The target was an ArsR family transcriptional regulator from Archaea.

Target sequence: MVPYDRCFRTLANPLRIRIIELLKKRPMAVGELSKQLNAERSKVSHALKKLKECNFVESERRGKYNIYSLTKSVLNDVKVKGNIFDVIKTHVEKYCKNKRRCRV

Starting minibinder sequence: HLSPEEKRKQDERLLSAFLEFAEVLKAYAKEKGETEKFKKYIEKRMEFFKGHGVNPELVEEVYKKLQ

All structures and binding effects here were predicted by computation, and none was measured in an experiment.

## Mutant 1: Phe38

Let's begin on the binder's second helix, with alanine in place of Phe38, whose ring rested against the target's Phe85. The substitution was predicted to be neutral, and the starting design remained the running best. Alanine still touched Phe85, although binder Phe21 lost contact with target Ala12, and binder Tyr41 with target Phe85. Apparently a large ring was dispensable here.

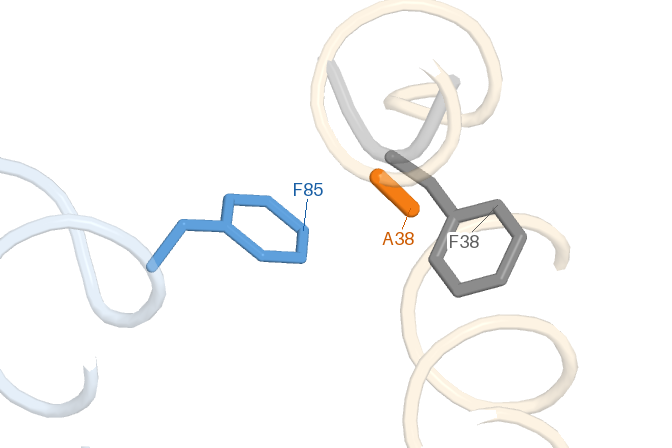
Alanine in place of binder Phe38 beside target Phe85, with the old side chain gray, the new one orange and the target residue blue. The close-ups each come from a single predicted structure, whose polar contacts are dashed; a bond that most other predictions lack is treated as absent in the text.

## Mutant 2: Glu20

On the first helix came asparagine in place of Glu20, which only grazed the target's Ala12. Predicted affinity increased, and this mutant became the running best. Asparagine made the same glancing contact, while binder Tyr41 gained one with target Ile88. Removing the charge may have let the binder settle differently, but the local contacts did not explain the gain.

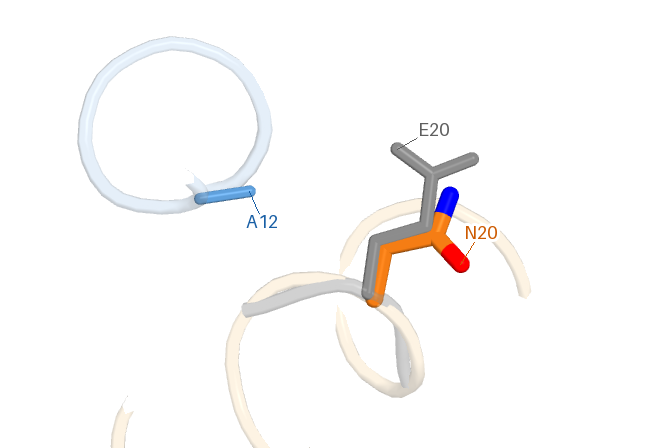
Asparagine in place of binder Glu20, with target Ala12.

## Mutant 3: Tyr41

Now consider leucine in place of Tyr41, a second-helix residue that lay against the target's Phe85, Ile88 and Lys89. Computed binding went down sharply, and tyrosine stayed. The mutant could not be placed on the target with confidence. Leucine, though hydrophobic, probably lacked the reach and flat face needed to cover this patch.

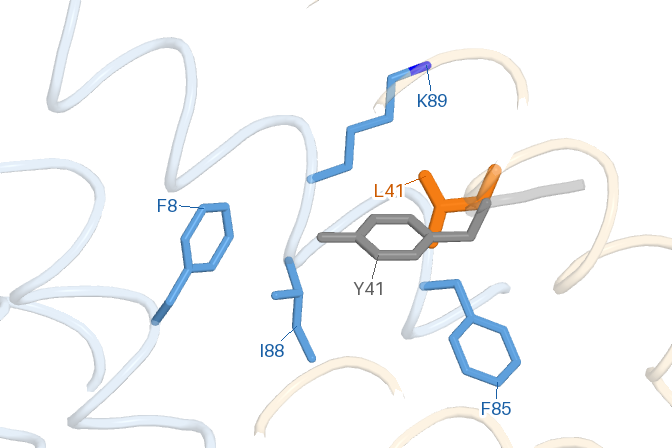
Leucine in place of binder Tyr41, with target Phe8, Phe85, Ile88 and Lys89.

## Mutant 4: Tyr41

What about phenylalanine in place of Tyr41, facing those same target residues? This mutant ranked about level with the running best and was not carried forward. Phenylalanine preserved the contacts with Phe85, Ile88 and Lys89, suggesting that in this background the ring mattered more than its hydroxyl.

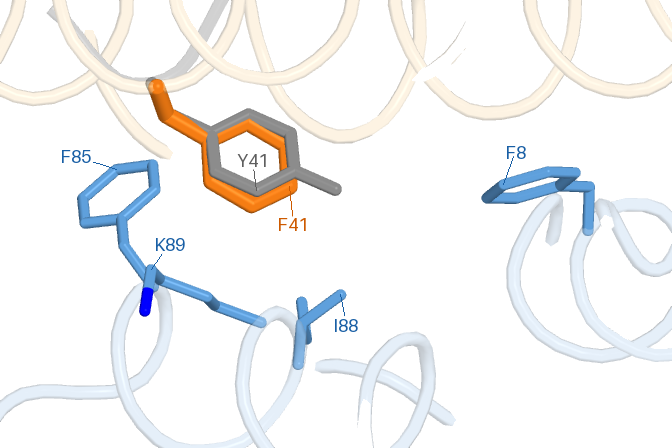
Phenylalanine in place of binder Tyr41, with target Phe8, Phe85, Ile88 and Lys89.

## Mutant 5: Leu25

Next was glutamine in place of Leu25, which met the target's Phe85 from the first helix. The substitution was predicted to be strongly deleterious and was dropped. No reliable bound arrangement emerged. A likely reason was the cost of pulling a polar amide out of water and setting it against a hydrophobic ring.

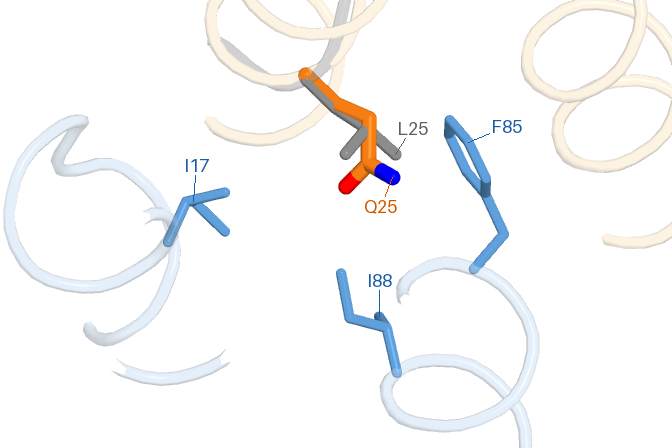
Glutamine in place of binder Leu25, laid onto the earlier design's pose, with target Ile17, Phe85 and Ile88.

## Mutant 6: Leu25

The same contact with target Phe85 was altered by tyrosine in place of Leu25. This mutant ranked far lower, so leucine remained. Its position on the target was uncertain. Tyrosine may have been too bulky, and together the two substitutions suggested a site suited to a nonpolar side chain of moderate size.

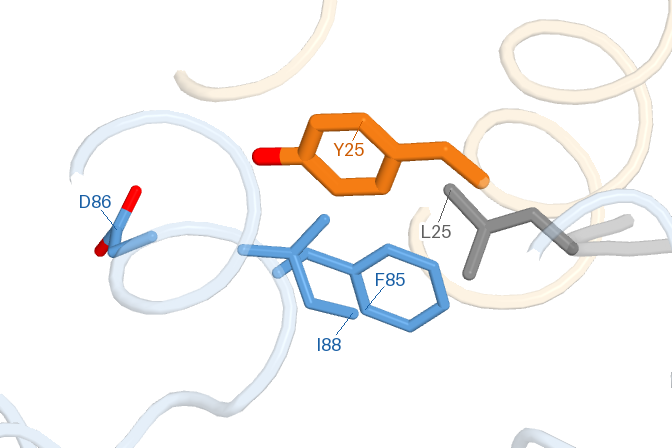
Tyrosine in place of binder Leu25, with target Phe85, Asp86 and Ile88.

## Mutant 7: Leu14

Earlier in the first helix, arginine went in place of Leu14, which nestled against the target's Tyr4, Asp5 and Phe8. Predicted affinity decreased greatly, and the running best stood. There was no dependable model of the complex. You might imagine arginine pairing with Asp5, but losing a compact hydrophobic group beside two aromatic rings probably cost more than any such attraction offered.

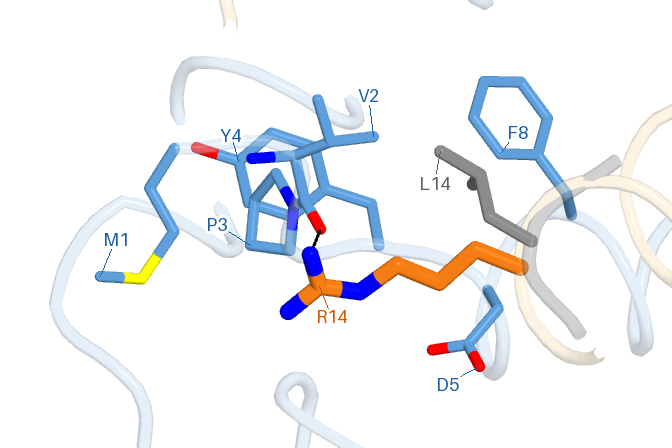
Arginine in place of binder Leu14, with target Met1, Val2, Pro3, Tyr4, Asp5 and Phe8.

## Mutant 8: Ala17

One helical turn along came glutamate in place of Ala17, whose methyl group touched the target's Asp5. Computed binding went down steeply, and alanine was retained. The mutant found no convincing position on the target. Plausibly, the longer side chain both crowded the interface and brought negative charge too near Asp5.

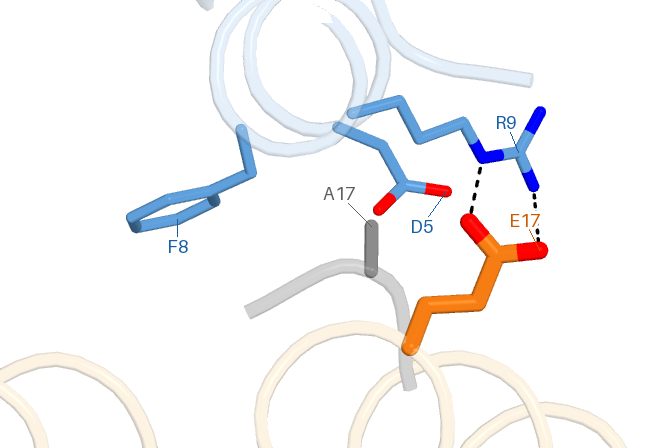
Glutamate in place of binder Ala17, with target Asp5, Phe8 and Arg9.

## Mutant 9: Phe21

Tyrosine in place of Phe21 added a hydroxyl to a first-helix ring that sat among the target's Phe8, Leu11, Ala12 and Ile88. The mutant ranked much lower and was set aside.

The ring kept those neighbors. Elsewhere, binder Glu31 gained a salt bridge to target Arg18, binder Lys32 lost its bridge to target Glu21, and binder Tyr41 parted from target Ile88. The likeliest explanation was that this nonpolar pocket offered the hydroxyl no good hydrogen-bond partner.

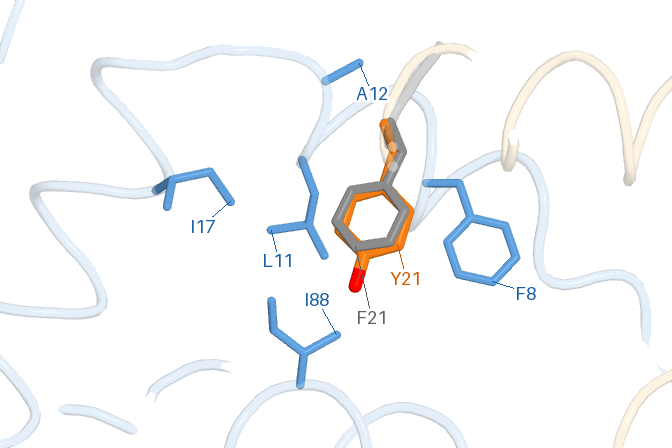
Tyrosine in place of binder Phe21, with target Phe8, Leu11, Ala12, Ile17 and Ile88.

## Mutant 10: Phe18

Staying on the first helix, take leucine in place of Phe18, which leaned on the target's Phe8. A large decrease in predicted affinity followed, and phenylalanine stayed. The complex could no longer be modelled with confidence. Hydrophobicity alone seemed insufficient, perhaps because meeting Phe8 required the length and breadth of a ring.

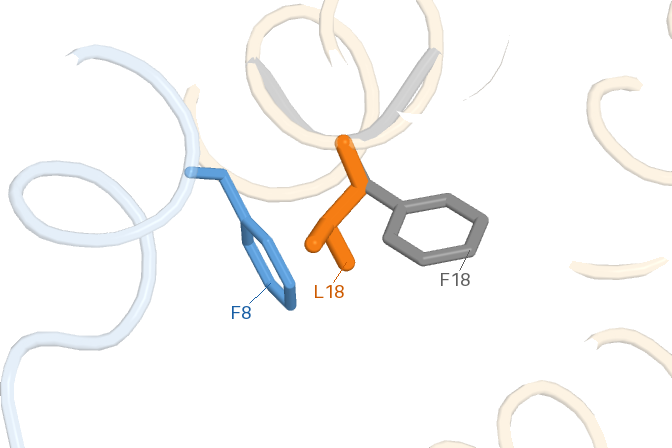
Leucine in place of binder Phe18, laid onto the earlier design's pose, with target Phe8.

## Mutant 11: Arg13

Glutamate in place of Arg13 reversed a charge on the first helix. The arginine had formed a salt bridge with the target's Asp5 in the starting design, but only brushed it in the running best. The reversal was predicted to be highly deleterious and was not kept. No trustworthy bound structure resulted. Repulsion from Asp5 was a plausible cause, since charges interact even without close contact.

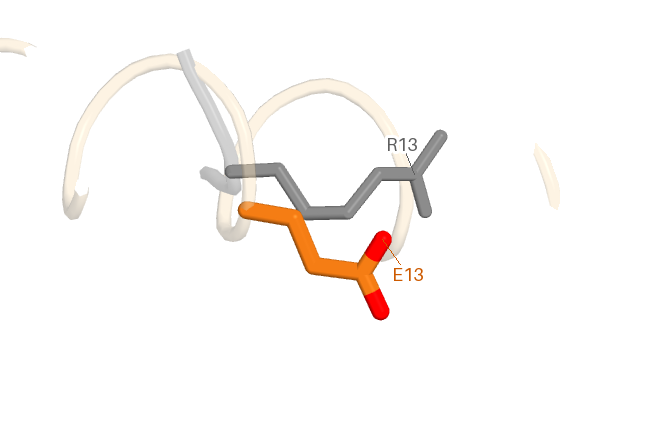
Glutamate in place of binder Arg13, with no target residue near enough to be drawn.

## Mutant 12: Phe49

Back on the second helix came tyrosine in place of Phe49, another neighbor of the target's Phe8. Computed binding went down, leaving the running best unchanged.

Tyrosine only skimmed Phe8. Binder Leu14 also lost its contacts with target Tyr4 and Phe8, and binder Tyr41 with target Ile88, though binder Glu31 gained a salt bridge to target Arg18. The hydroxyl appeared to loosen the hydrophobic cluster around Phe8.

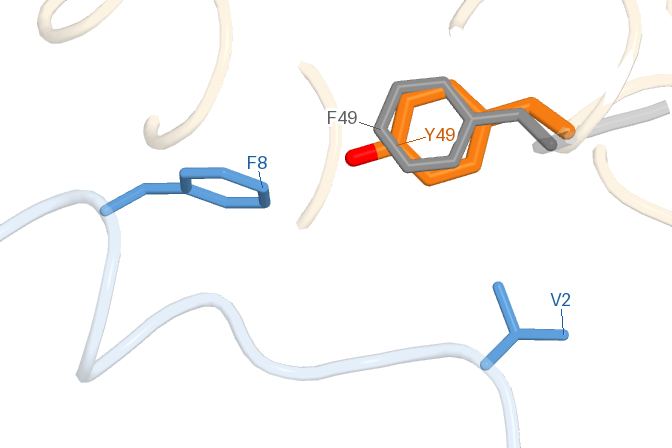
Tyrosine in place of binder Phe49, with target Val2 and Phe8.

## Mutant 13: Lys44

Glutamate in place of Lys44 reversed the charge of a second-helix residue that had no consistent contact with the target. This mutant ranked higher and became the running best, carrying Asn20 with it.

Glu44 formed a salt bridge with the target's Lys89. That pairing probably outweighed two accompanying changes: binder Arg45 now lay near the similarly charged Lys89, and binder Tyr41 no longer touched target Ile88.

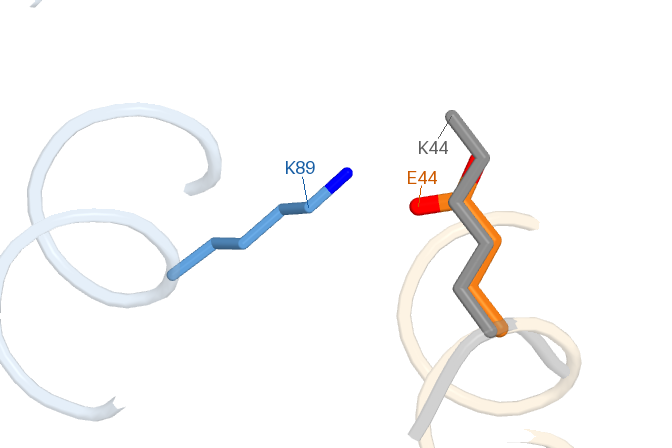
Glutamate in place of binder Lys44, with target Lys89.

## Mutant 14: Tyr41

With Glu44 present, phenylalanine in place of Tyr41 came up again. The tyrosine now contacted the target's Phe85 and Lys89. Predicted affinity decreased, and tyrosine was kept. Phenylalanine held on to Phe85 but lost Lys89. Perhaps the hydroxyl helped maintain that contact once the lysine was paired with binder Glu44. Notice that a substitution that was neutral in one background carried a cost in another.

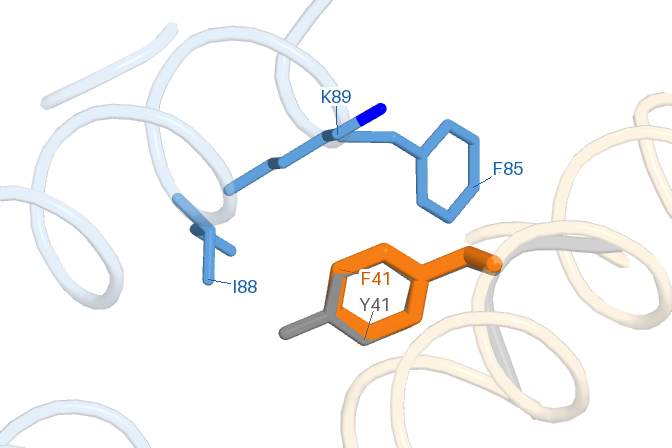
Phenylalanine in place of binder Tyr41, with target Phe85, Ile88 and Lys89.

## Mutant 15: Tyr28

On the first helix, phenylalanine went in place of Tyr28, which lay against the target's Ile17, Glu21 and Ile84 and hydrogen-bonded to Glu21. Computed binding went up, and Phe28 joined Asn20 and Glu44 in the running best.

The ring kept its neighbors and also reached target Arg18. The hydrogen bond disappeared, as did the salt bridge from binder Lys32 to target Glu21. Nonpolar packing may have been worth more here than polar interactions that had to compete with water.

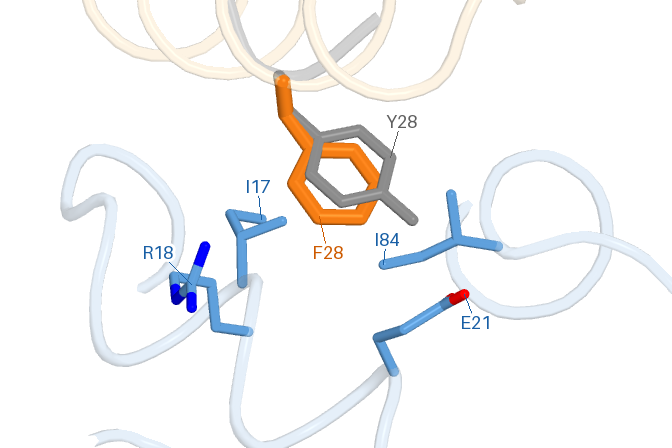
Phenylalanine in place of binder Tyr28, with target Ile17, Arg18, Glu21 and Ile84.

## Mutant 16: Glu34

Then came serine in place of Glu34, a second-helix residue resting on the target's Phe85. The mutant ranked far lower and was discarded. Serine still touched Phe85, so the contacts did not account for the drop. The shorter side chain might have covered less of the ring or supported the helix less well.

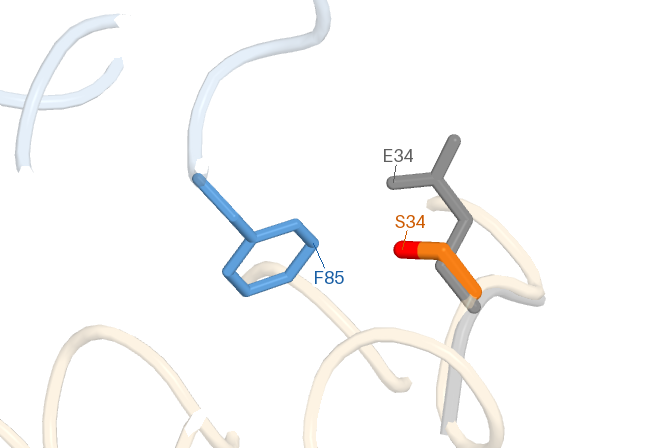
Serine in place of binder Glu34, with target Phe85.

## Mutant 17: Asn20

Glutamate in place of Asn20 restored the starting residue where asparagine lightly touched the target's Ala12. The reversion was predicted to be deleterious, so asparagine stayed. Glutamate likewise grazed Ala12, while binder Ala17 regained contact with target Arg9 and binder Lys32 its salt bridge to target Glu21. Those gains did not explain the result, but asparagine had now been favored in two backgrounds.

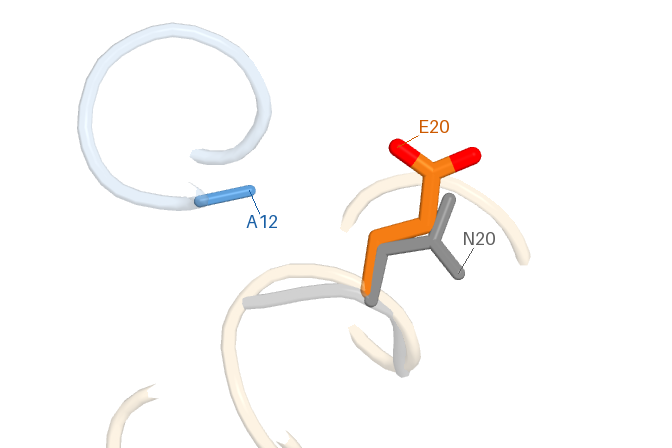
Glutamate in place of binder Asn20, with target Ala12.

## What the predictions favored

The overall best was mutant 15, with asparagine in place of Glu20, phenylalanine in place of Tyr28 and glutamate in place of Lys44. It ranked far higher than the starting design, and its interface was predicted with confidence.

Final sequence: HLSPEEKRKQDERLLSAFLNFAEVLKAFAKEKGETEKFKKYIEERMEFFKGHGVNPELVEEVYKKLQ

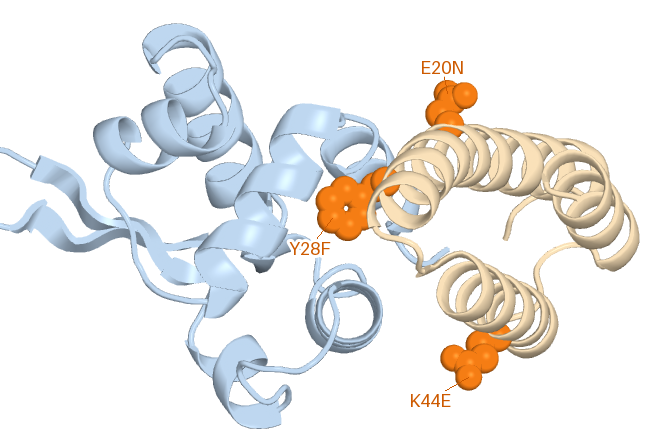
The whole final complex, with the target pale blue, the binder pale orange and the side chains that differ from the start as orange spheres.

So what did this target want? The predictions favored a closely fitted hydrophobic face spread over two helices. Around target Phe8, that meant the binder's Leu14 and phenylalanines at 18, 21 and 49. Around target Phe85, it meant Leu25, glutamate rather than serine at 34, and an aromatic ring at 41, preferably tyrosine once Glu44 was present. Binder position 38 tolerated alanine, while position 28, beside target Ile17 and Ile84, did better with phenylalanine than with tyrosine.

At the edges of that face, the predictions favored glutamate at binder position 44 opposite target Lys89, arginine at 13 and a small alanine at 17 near target Asp5, and asparagine over glutamate at 20. They argued against acidic side chains at 13 or 17, arginine at 14, a polar or bulky residue at 25, leucine for the rings at 18 or 41, and added hydroxyls at 21 or 49.